The target is a carbonic anhydrase from unclassified Candidatus Hydrogenedentes.

Target sequence: MPTSTFACMINCMDGRVQEAVIRHLKARLGVDFVDAVTEPGPIAHLSKGASVWVDNIKACTDVSVEKHNAKALAIVGHFDCAGNPVSKEEQVKQLHQSVQVLKEWYPHLPIYALWVNEQLEVEEIVS

Starting minibinder: GLSPSSEAQAELLEMVWDKADELEAAFKADEDPEKKAKEYVKTIRRTAQEYYDEGLLSDYQLSFAEAMAEKGVRLVARKYGIKDWRKYLN

Modelled complex:
Amino acid sequence: MPTSTFACMINCMDGRVQEAVIRHLKARLGVDFVDAVTEPGPIAHLSKGASVWVDNIKACTDVSVEKHNAKALAIVGHFDCAGNPVSKEEQVKQLHQSVQVLKEWYPHLPIYALWVNEQLEVEEIVS
Amino acid sequence: GLSPSSEAQAELLEMVWDKADELEAAFKADEDPEKKAKEYVKTIRRTAQEYYDEGLLSDYQLSFAEAMAEKGVRLVARKYGIKDWRKYLN
């Protein structure tokens, strides 16, 4: 049996943005499955510094990386986020900061910063 | 630039987060963690209800803030090995 491949998304729990991100990552990366680590507004937590929410996100992500050998991570913000009621411009800043945290935790993995718009389309945030 | 409702929700969430940091410090120092957790939840619930009564929160925003405060207690308690954390919510 061939070994299945995984990516891991760190996404909001908001149901509106799950399928779009999973489809994007499967198409973008050619992985068989996408592990979902969810927290309302995760980029607000990751960008703010150490906290119990950050600890929980890392613990869940470690399982994906260590047990499923996740080939890449995605960190996701989105429109109309109840756990992070800030502008898109602020979410983009939070995404950049979150990427830096993830690079420290997993220096060998590609990290994708994604933003889901009101049409449920995924935008890749560069740099 | 946020609307009054968006500003109220943002302020309430910051309180949930900042006071959870204080709660974690109390658990780490073993400074009456059960009392501090109950006070944390009570404070967030009261503040959320006050904003709601002023028309600044939707039903969803009120419920969300309360759920996040309860999650804050759960995460802090779990980090410090306390399995019976639900007693801290009432």
């Amino acid at each position: 049996m061939p070994t299945s491949t995984f990516a891991c998304m760190i996404n909001c729990m908001d149901g509106r943005v799950q399928e779009a991100v999973i489809r994007h990552l499967k198409a973008r990366l050619g992985v068989d499955f996408v592990d979902a680590v969810t927290e309302p507004g995760p980029i607000a937590h990751l960008s703010k510094g150490a906290s119990v929410w950050v600890d929980n996100i890392k613990a869940c992500t470690d399982v994906s990386v260590e047990k499923h050998n996740a080939k890449a991570l995605a960190i996701v913000g989105h429109f109309d986020c109840a756990g992070n009621p800030v502008s898109k411009e602020e979410q983009v800043k939070q995404l950049h900061q979150s990427v830096q945290v993830l690079k420290e935790w997993y220096p060998h993995l590609p990290i994708y910063a994604l933003w889901v718009n009101e049409q449920l389309e995924v935008e890749e945030i560069v740099s | 630039g946020l609307s009054p409702s968006s500003e109220a929700q943002a302020e309430l969430l910051e309180m949930v987060w900042d006071k959870a940091d204080e709660l974690e410090a109390a658990f780490k120092a073993d400074e009456d963690p059960e009392k501090k957790a109950k006070e944390y939840v009570k404070t967030i619930r009261r503040t959320a209800q006050e904003y709601y009564d002023e028309g600044l929160l939707s039903d969803y925003q009120l419920s969300f803030a309360e759920a996040m405060a309860e999650k804050g207690v759960r995460l802090v308690a779990r980090k410090y090995g306390i399995k019976d954390w639900r007693k801290y919510l009432n």

Every structure and binding effect described here is predicted by computation rather than measured.

## Variant 1: M68L, K71A

Per the model, M68L with K71A probably lowers affinity. In the starting baseline, these helix 3 residues pack on the target's P40 and form a salt bridge with its E39, respectively. Alanine cannot keep that charge pair, a plausible cost, but the variant has no reliable pose to check.

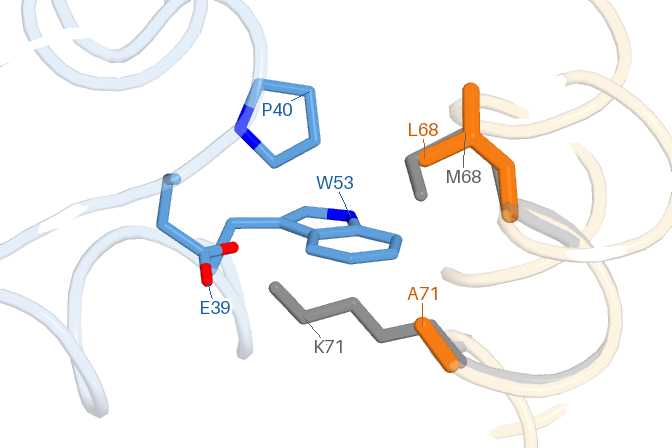
M68L and K71A near target E39, P40 and W53, with old side chains gray, new ones orange and target residues blue. The close-ups each come from a single predicted structure, whose polar contacts are dashed; the text follows the consensus of the predictions, so the two can differ.

## Variant 2: F64S, K71R

Following F64S and K71R, the predicted complex is less stable. Arginine keeps the E39 bridge and adds packing on target W53. But serine loses the hold F64 has on target P40, A82 and G83, and binder M68 leaves P40. Lost hydrophobic packing seems to outweigh the gains, which include new hydrogen bonds from helix 1.

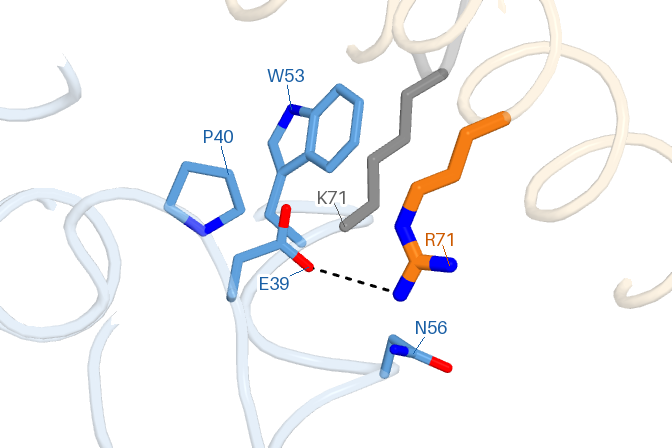
K71R with target E39, P40, W53 and N56.

## Variant 3: L2F, L13Q

With L2F and L13Q, the binder is expected to grip worse. L13, in helix 1, lies against target G83 and P85, whereas polar glutamine only grazes G83. Binder Y60 and F64 also come off target A82. Position 2, in a loop, has little contact either way, so L13Q is the likelier cause.

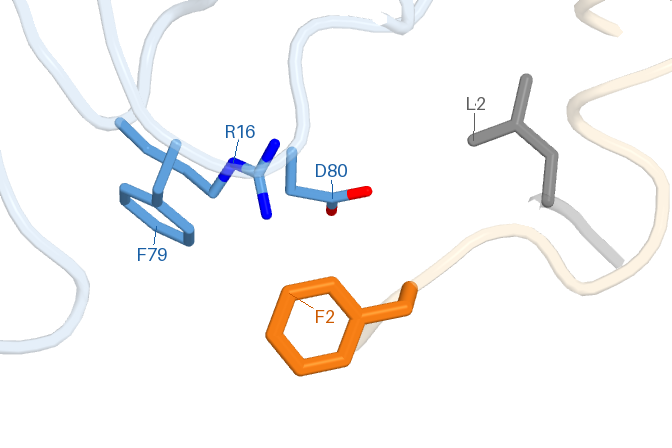
L2F near target R16, F79 and D80, with the old binder overlaid on the new pose.

## Variant 4: F64Y, L75V

With F64Y and L75V, computed affinity falls. Valine keeps leucine's partners on a target helix: V52, W53 and N56. Tyrosine, however, leaves the P40/A82/G83 patch for target M13, and binder L13 loses G83 and P85. The added hydroxyl may fit poorly on that largely nonpolar patch.

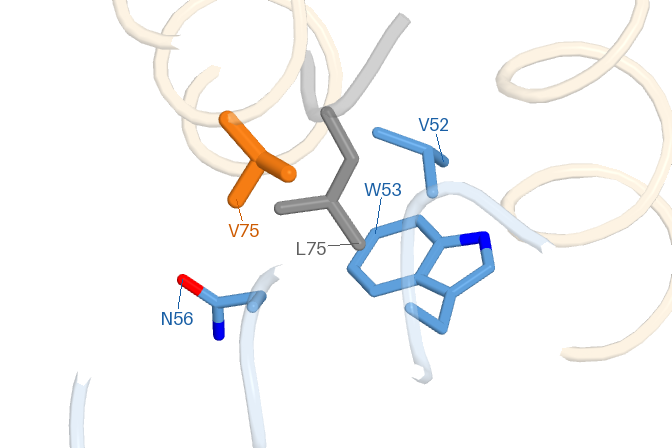
L75V with target V52, W53 and N56.

## Variant 5: W17N, K71H

Per the model, W17N with K71H probably leaves affinity about unchanged, so the baseline stays. W17, in helix 1, covers target H45, K48 and W53, while asparagine reaches only W53. Histidine replaces the E39 salt bridge with a hydrogen bond and packing. Either both edits are tolerated or one offsets the other.

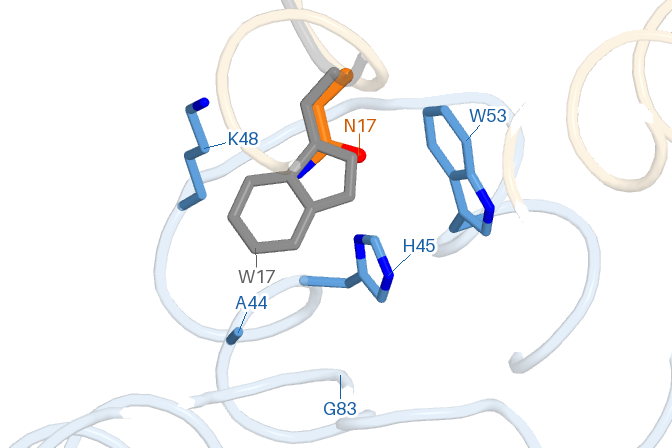
W17N with target A44, H45, K48, W53 and G83.

## Variant 6: V16P, Y60K

Following V16P and Y60K, the modelled complex is less stable, with no dependable pose. V16 only brushes target W53, but proline there could disrupt the backbone hydrogen bonds of helix 1. Lysine replaces a helix 3 ring that rests on target A82. Either could be responsible.

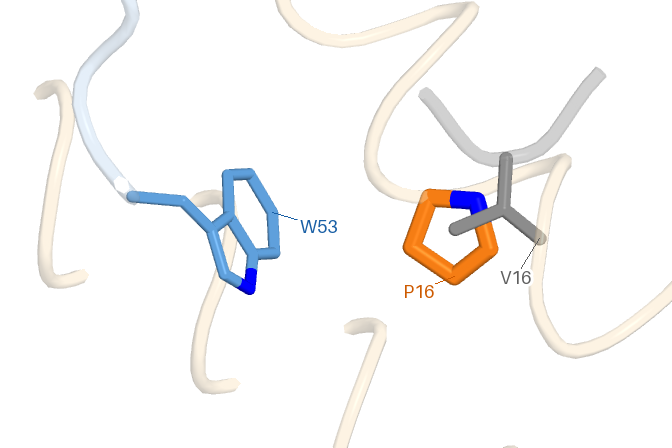
V16P beside target W53.

## Variant 7: K71Y

With K71Y alone, the binder is predicted to grip worse. The positive charge that pairs with target E39 is gone, and the model finds no convincing pose. A bulky, neutral ring is apparently a poor partner for this carboxylate.

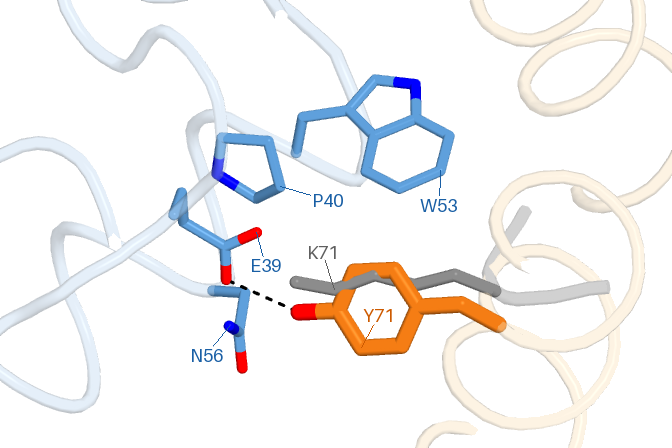
K71Y with target E39, P40, W53 and N56.

## Variant 8: D21Y, L75Q

With D21Y and L75Q, predicted affinity falls. D21 only skims target S51, while L75 sits against V52, W53 and N56. A polar amide may suit that mostly hydrophobic spot badly, or the tyrosine may crowd the interface. The pose is too uncertain to say.

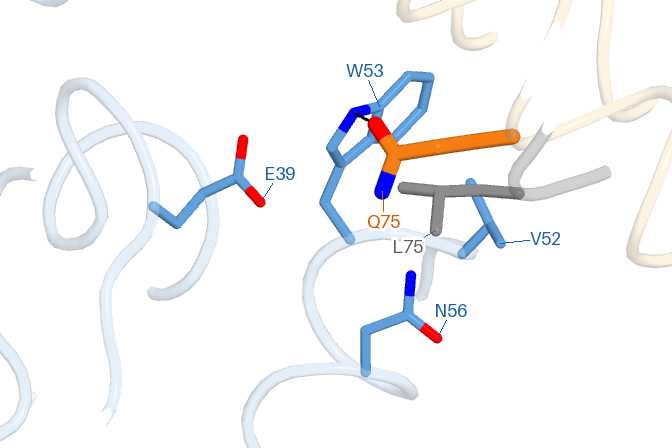
L75Q with target E39, V52, W53 and N56.

## Variant 9: L2V, E24A

Per the model, L2V with E24A probably makes no real difference to affinity. Alanine removes a like-charge pairing with target D55, and binder Q9 and D21 gain hydrogen bonds to the target backbone. However, L75 loses target V52 and position 2 loses its faint touch on P85. These shifts may cancel, and the baseline remains the starting design.

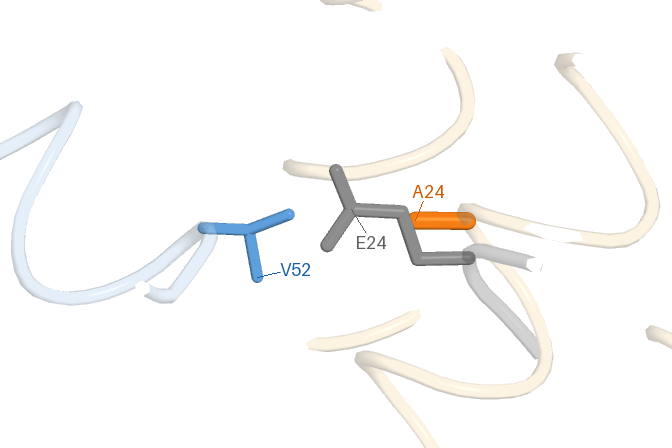
E24A beside target V52.

## Variant 10: L2Y

Following L2Y, the predicted complex is more stable, and this becomes the baseline. Leucine grazes target P85, and tyrosine grazes target D80 instead. Such slight contacts do not explain the gain.

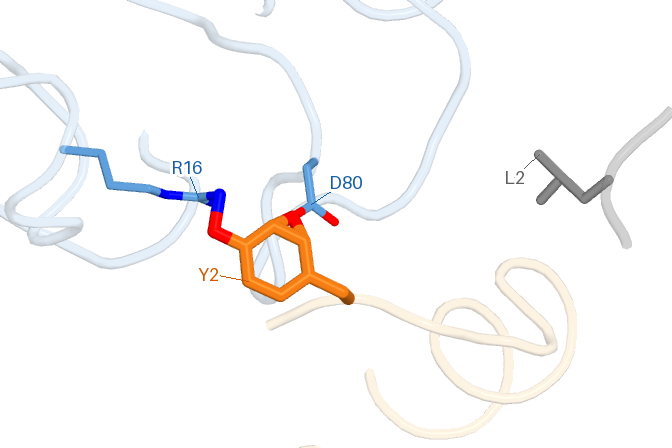
L2Y near target R16 and D80, with the old binder overlaid on the new pose.

## Variant 11: E14D, L75W

With E14D and L75W, the binder is expected to grip far worse, and no trustworthy pose emerges. Aspartate shortens a helix 1 side chain that forms a salt bridge with target K48. Tryptophan may be too large for leucine's place against V52, W53 and N56. Their effects cannot be separated.

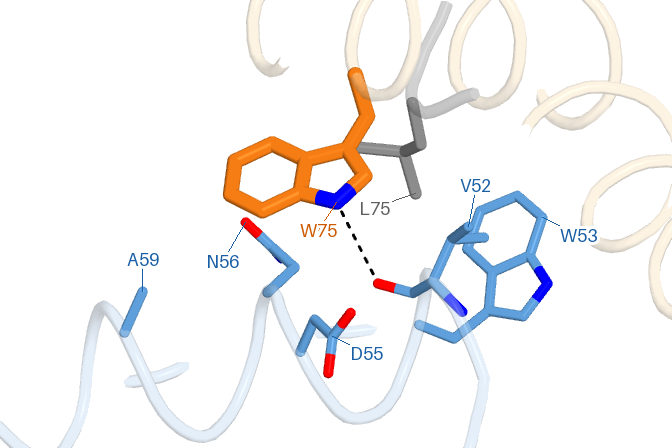
L75W with target V52, W53, D55, N56 and A59.

## Variant 12: D18T, L75S

With D18T and L75S, computed affinity falls sharply. Threonine removes the charge that D18 offers target K48, and serine removes most of the nonpolar bulk facing V52 and W53. Both losses plausibly matter, though there is no reliable pose to inspect.

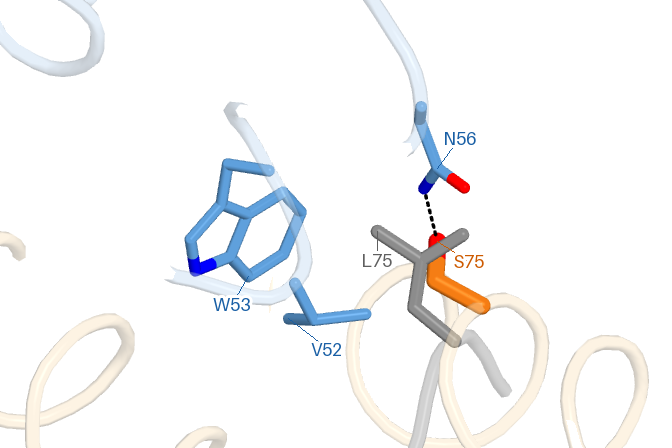
L75S with target V52, W53 and N56.

## Variant 13: S6N, K71R

Per the model, S6N with K71R probably boosts affinity, and both edits join the baseline. Early in helix 1, asparagine packs on target P85, which serine hardly reaches. Arginine preserves the E39 bridge with a broader charged group. Either may supply the gain, and the result supports F64S as the problem in variant 2.

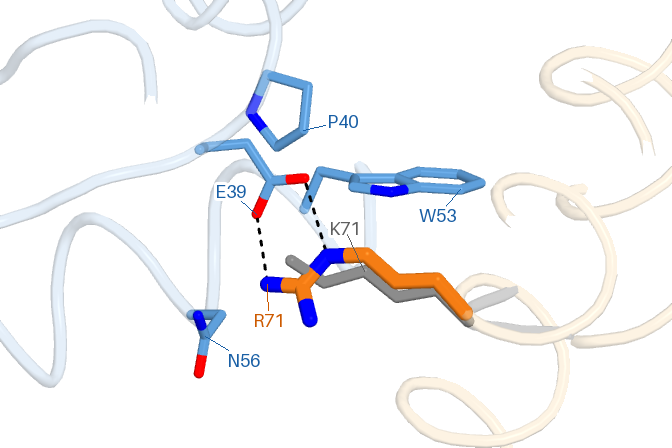
K71R with target E39, P40, W53 and N56.

## Variant 14: Y2L, Q9M

Following Y2L and Q9M, the modelled complex is more stable, so both carry forward. Y2 has no lasting contact in the baseline, while the restored leucine packs on target V86. Methionine keeps glutamine's contact with P85 but is less polar. Together they plausibly give this target loop better hydrophobic cover.

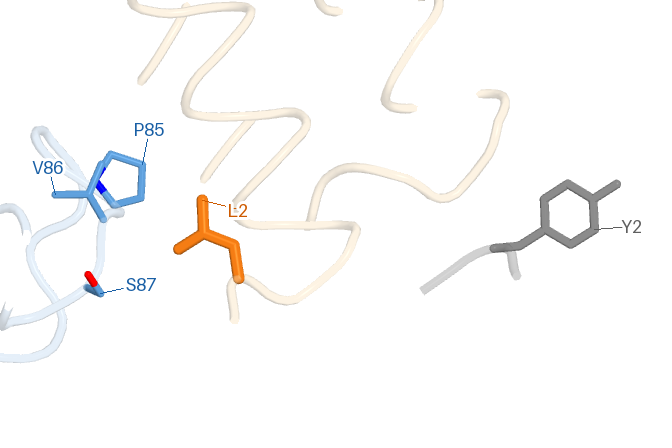
Y2L near target P85, V86 and S87, with the old binder overlaid on the new pose.

## Variant 15: R71N

With R71N, the binder is predicted to grip worse. The salt bridge gives way to glancing contact with target E39 and W53. This single edit suggests that engaging E39 matters, and that neutral asparagine, unlike histidine in variant 5, fails to do it well.

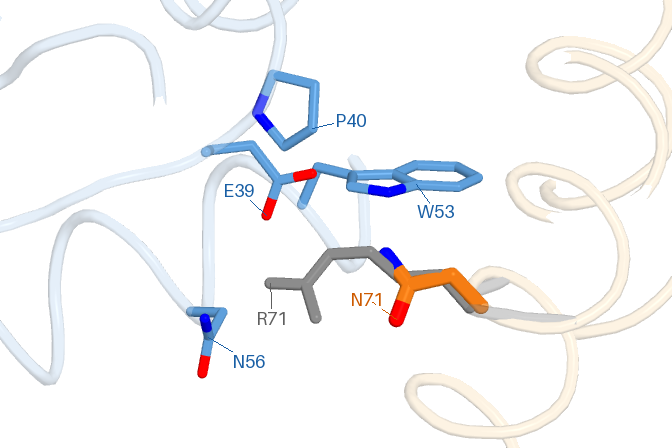
R71N with target E39, P40, W53 and N56.

## Variant 16: F64L, L75V

With F64L and L75V, predicted affinity falls steeply, despite new contacts from helix 1. Valine again keeps leucine's partners, but L64 holds only target A82, losing P40 and G83. Hydrophobicity alone seems insufficient without phenylalanine's broad ring, although the smaller valine may contribute to the loss.

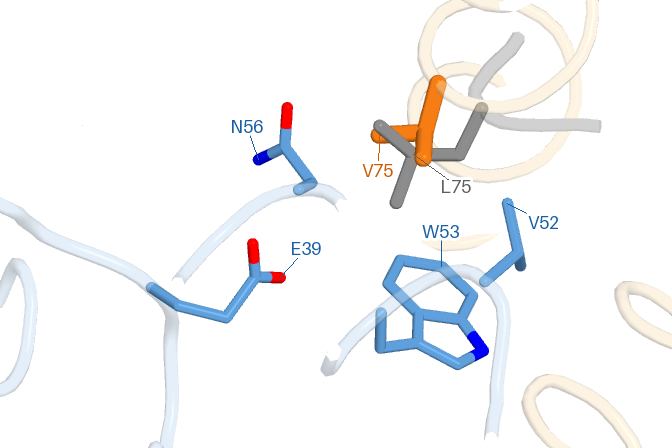
L75V with target E39, V52, W53 and N56.

## Variant 17: L13Q, V76S

Per the model, L13Q with V76S probably lowers affinity a great deal. Glutamine gives up packing on target G83 and P85, and serine in helix 3 hardly reaches target V52. Binder D18 also loses K48, and M68 loses P40. Making two nonpolar contacts polar appears to loosen the wider interface.

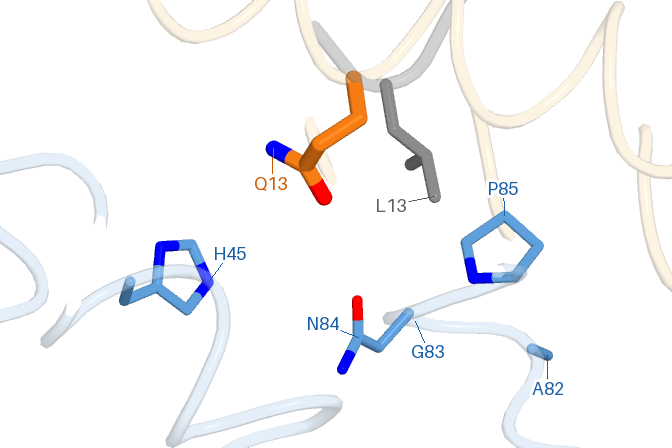
L13Q with target H45, A82, G83, N84 and P85.

## Variant 18: L2F, D21G

Following L2F and D21G, the predicted complex is about equally stable, and neither edit is kept. Phenylalanine packs on target V86 as leucine does, and glycine loses only faint contacts with target A50 and S51. Both positions appear tolerant here.

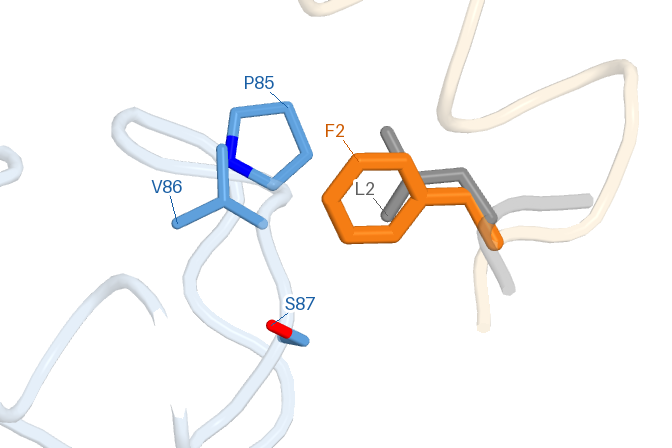
L2F near target P85, V86 and S87, with the old binder overlaid on the new pose.

## What this target wants

The best design is variant 14, which differs from the start by S6N, Q9M and K71R. It is predicted to bind far better than the start, with a confidently modelled interface.

Final sequence: GLSPSNEAMAELLEMVWDKADELEAAFKADEDPEKKAKEYVKTIRRTAQEYYDEGLLSDYQLSFAEAMAERGVRLVARKYGIKDWRKYLN

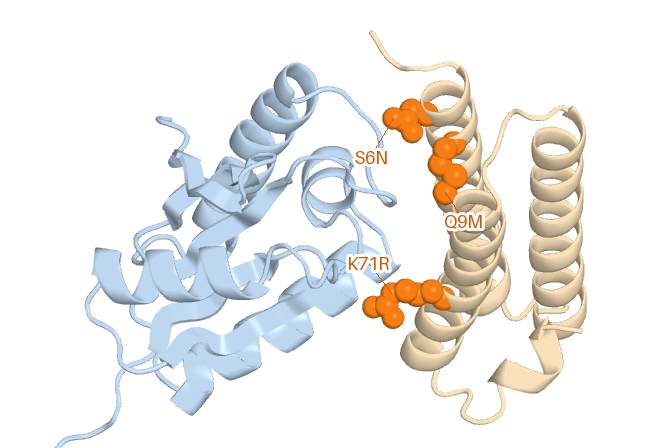
The whole final complex, with the target pale blue, the binder pale orange and the side chains that differ from the start as orange spheres.

The predictions favor largely nonpolar cover over two regions. On the target's loops, binder F64 spans P40, A82 and G83, flanked by Y60 and M68. L13, M9 and N6 gather on P85, and L2 reaches V86. On the target's helical surface, binder L75 and V76 meet V52, with L75, A20 and W17 against W53, although W17 may be replaceable.

They also favor complementary charges: arginine or lysine at binder position 71 for target E39, with histidine a possible substitute. The best design keeps E14 and D18 for target K48, and K79 for target D55.

Avoid alanine, tyrosine or asparagine at binder position 71, polar residues at 13 and 76, proline in helix 1, and replacing F64 or L75. Apart from position 71, these warnings rest on paired edits, so the blame on any one residue is an inference.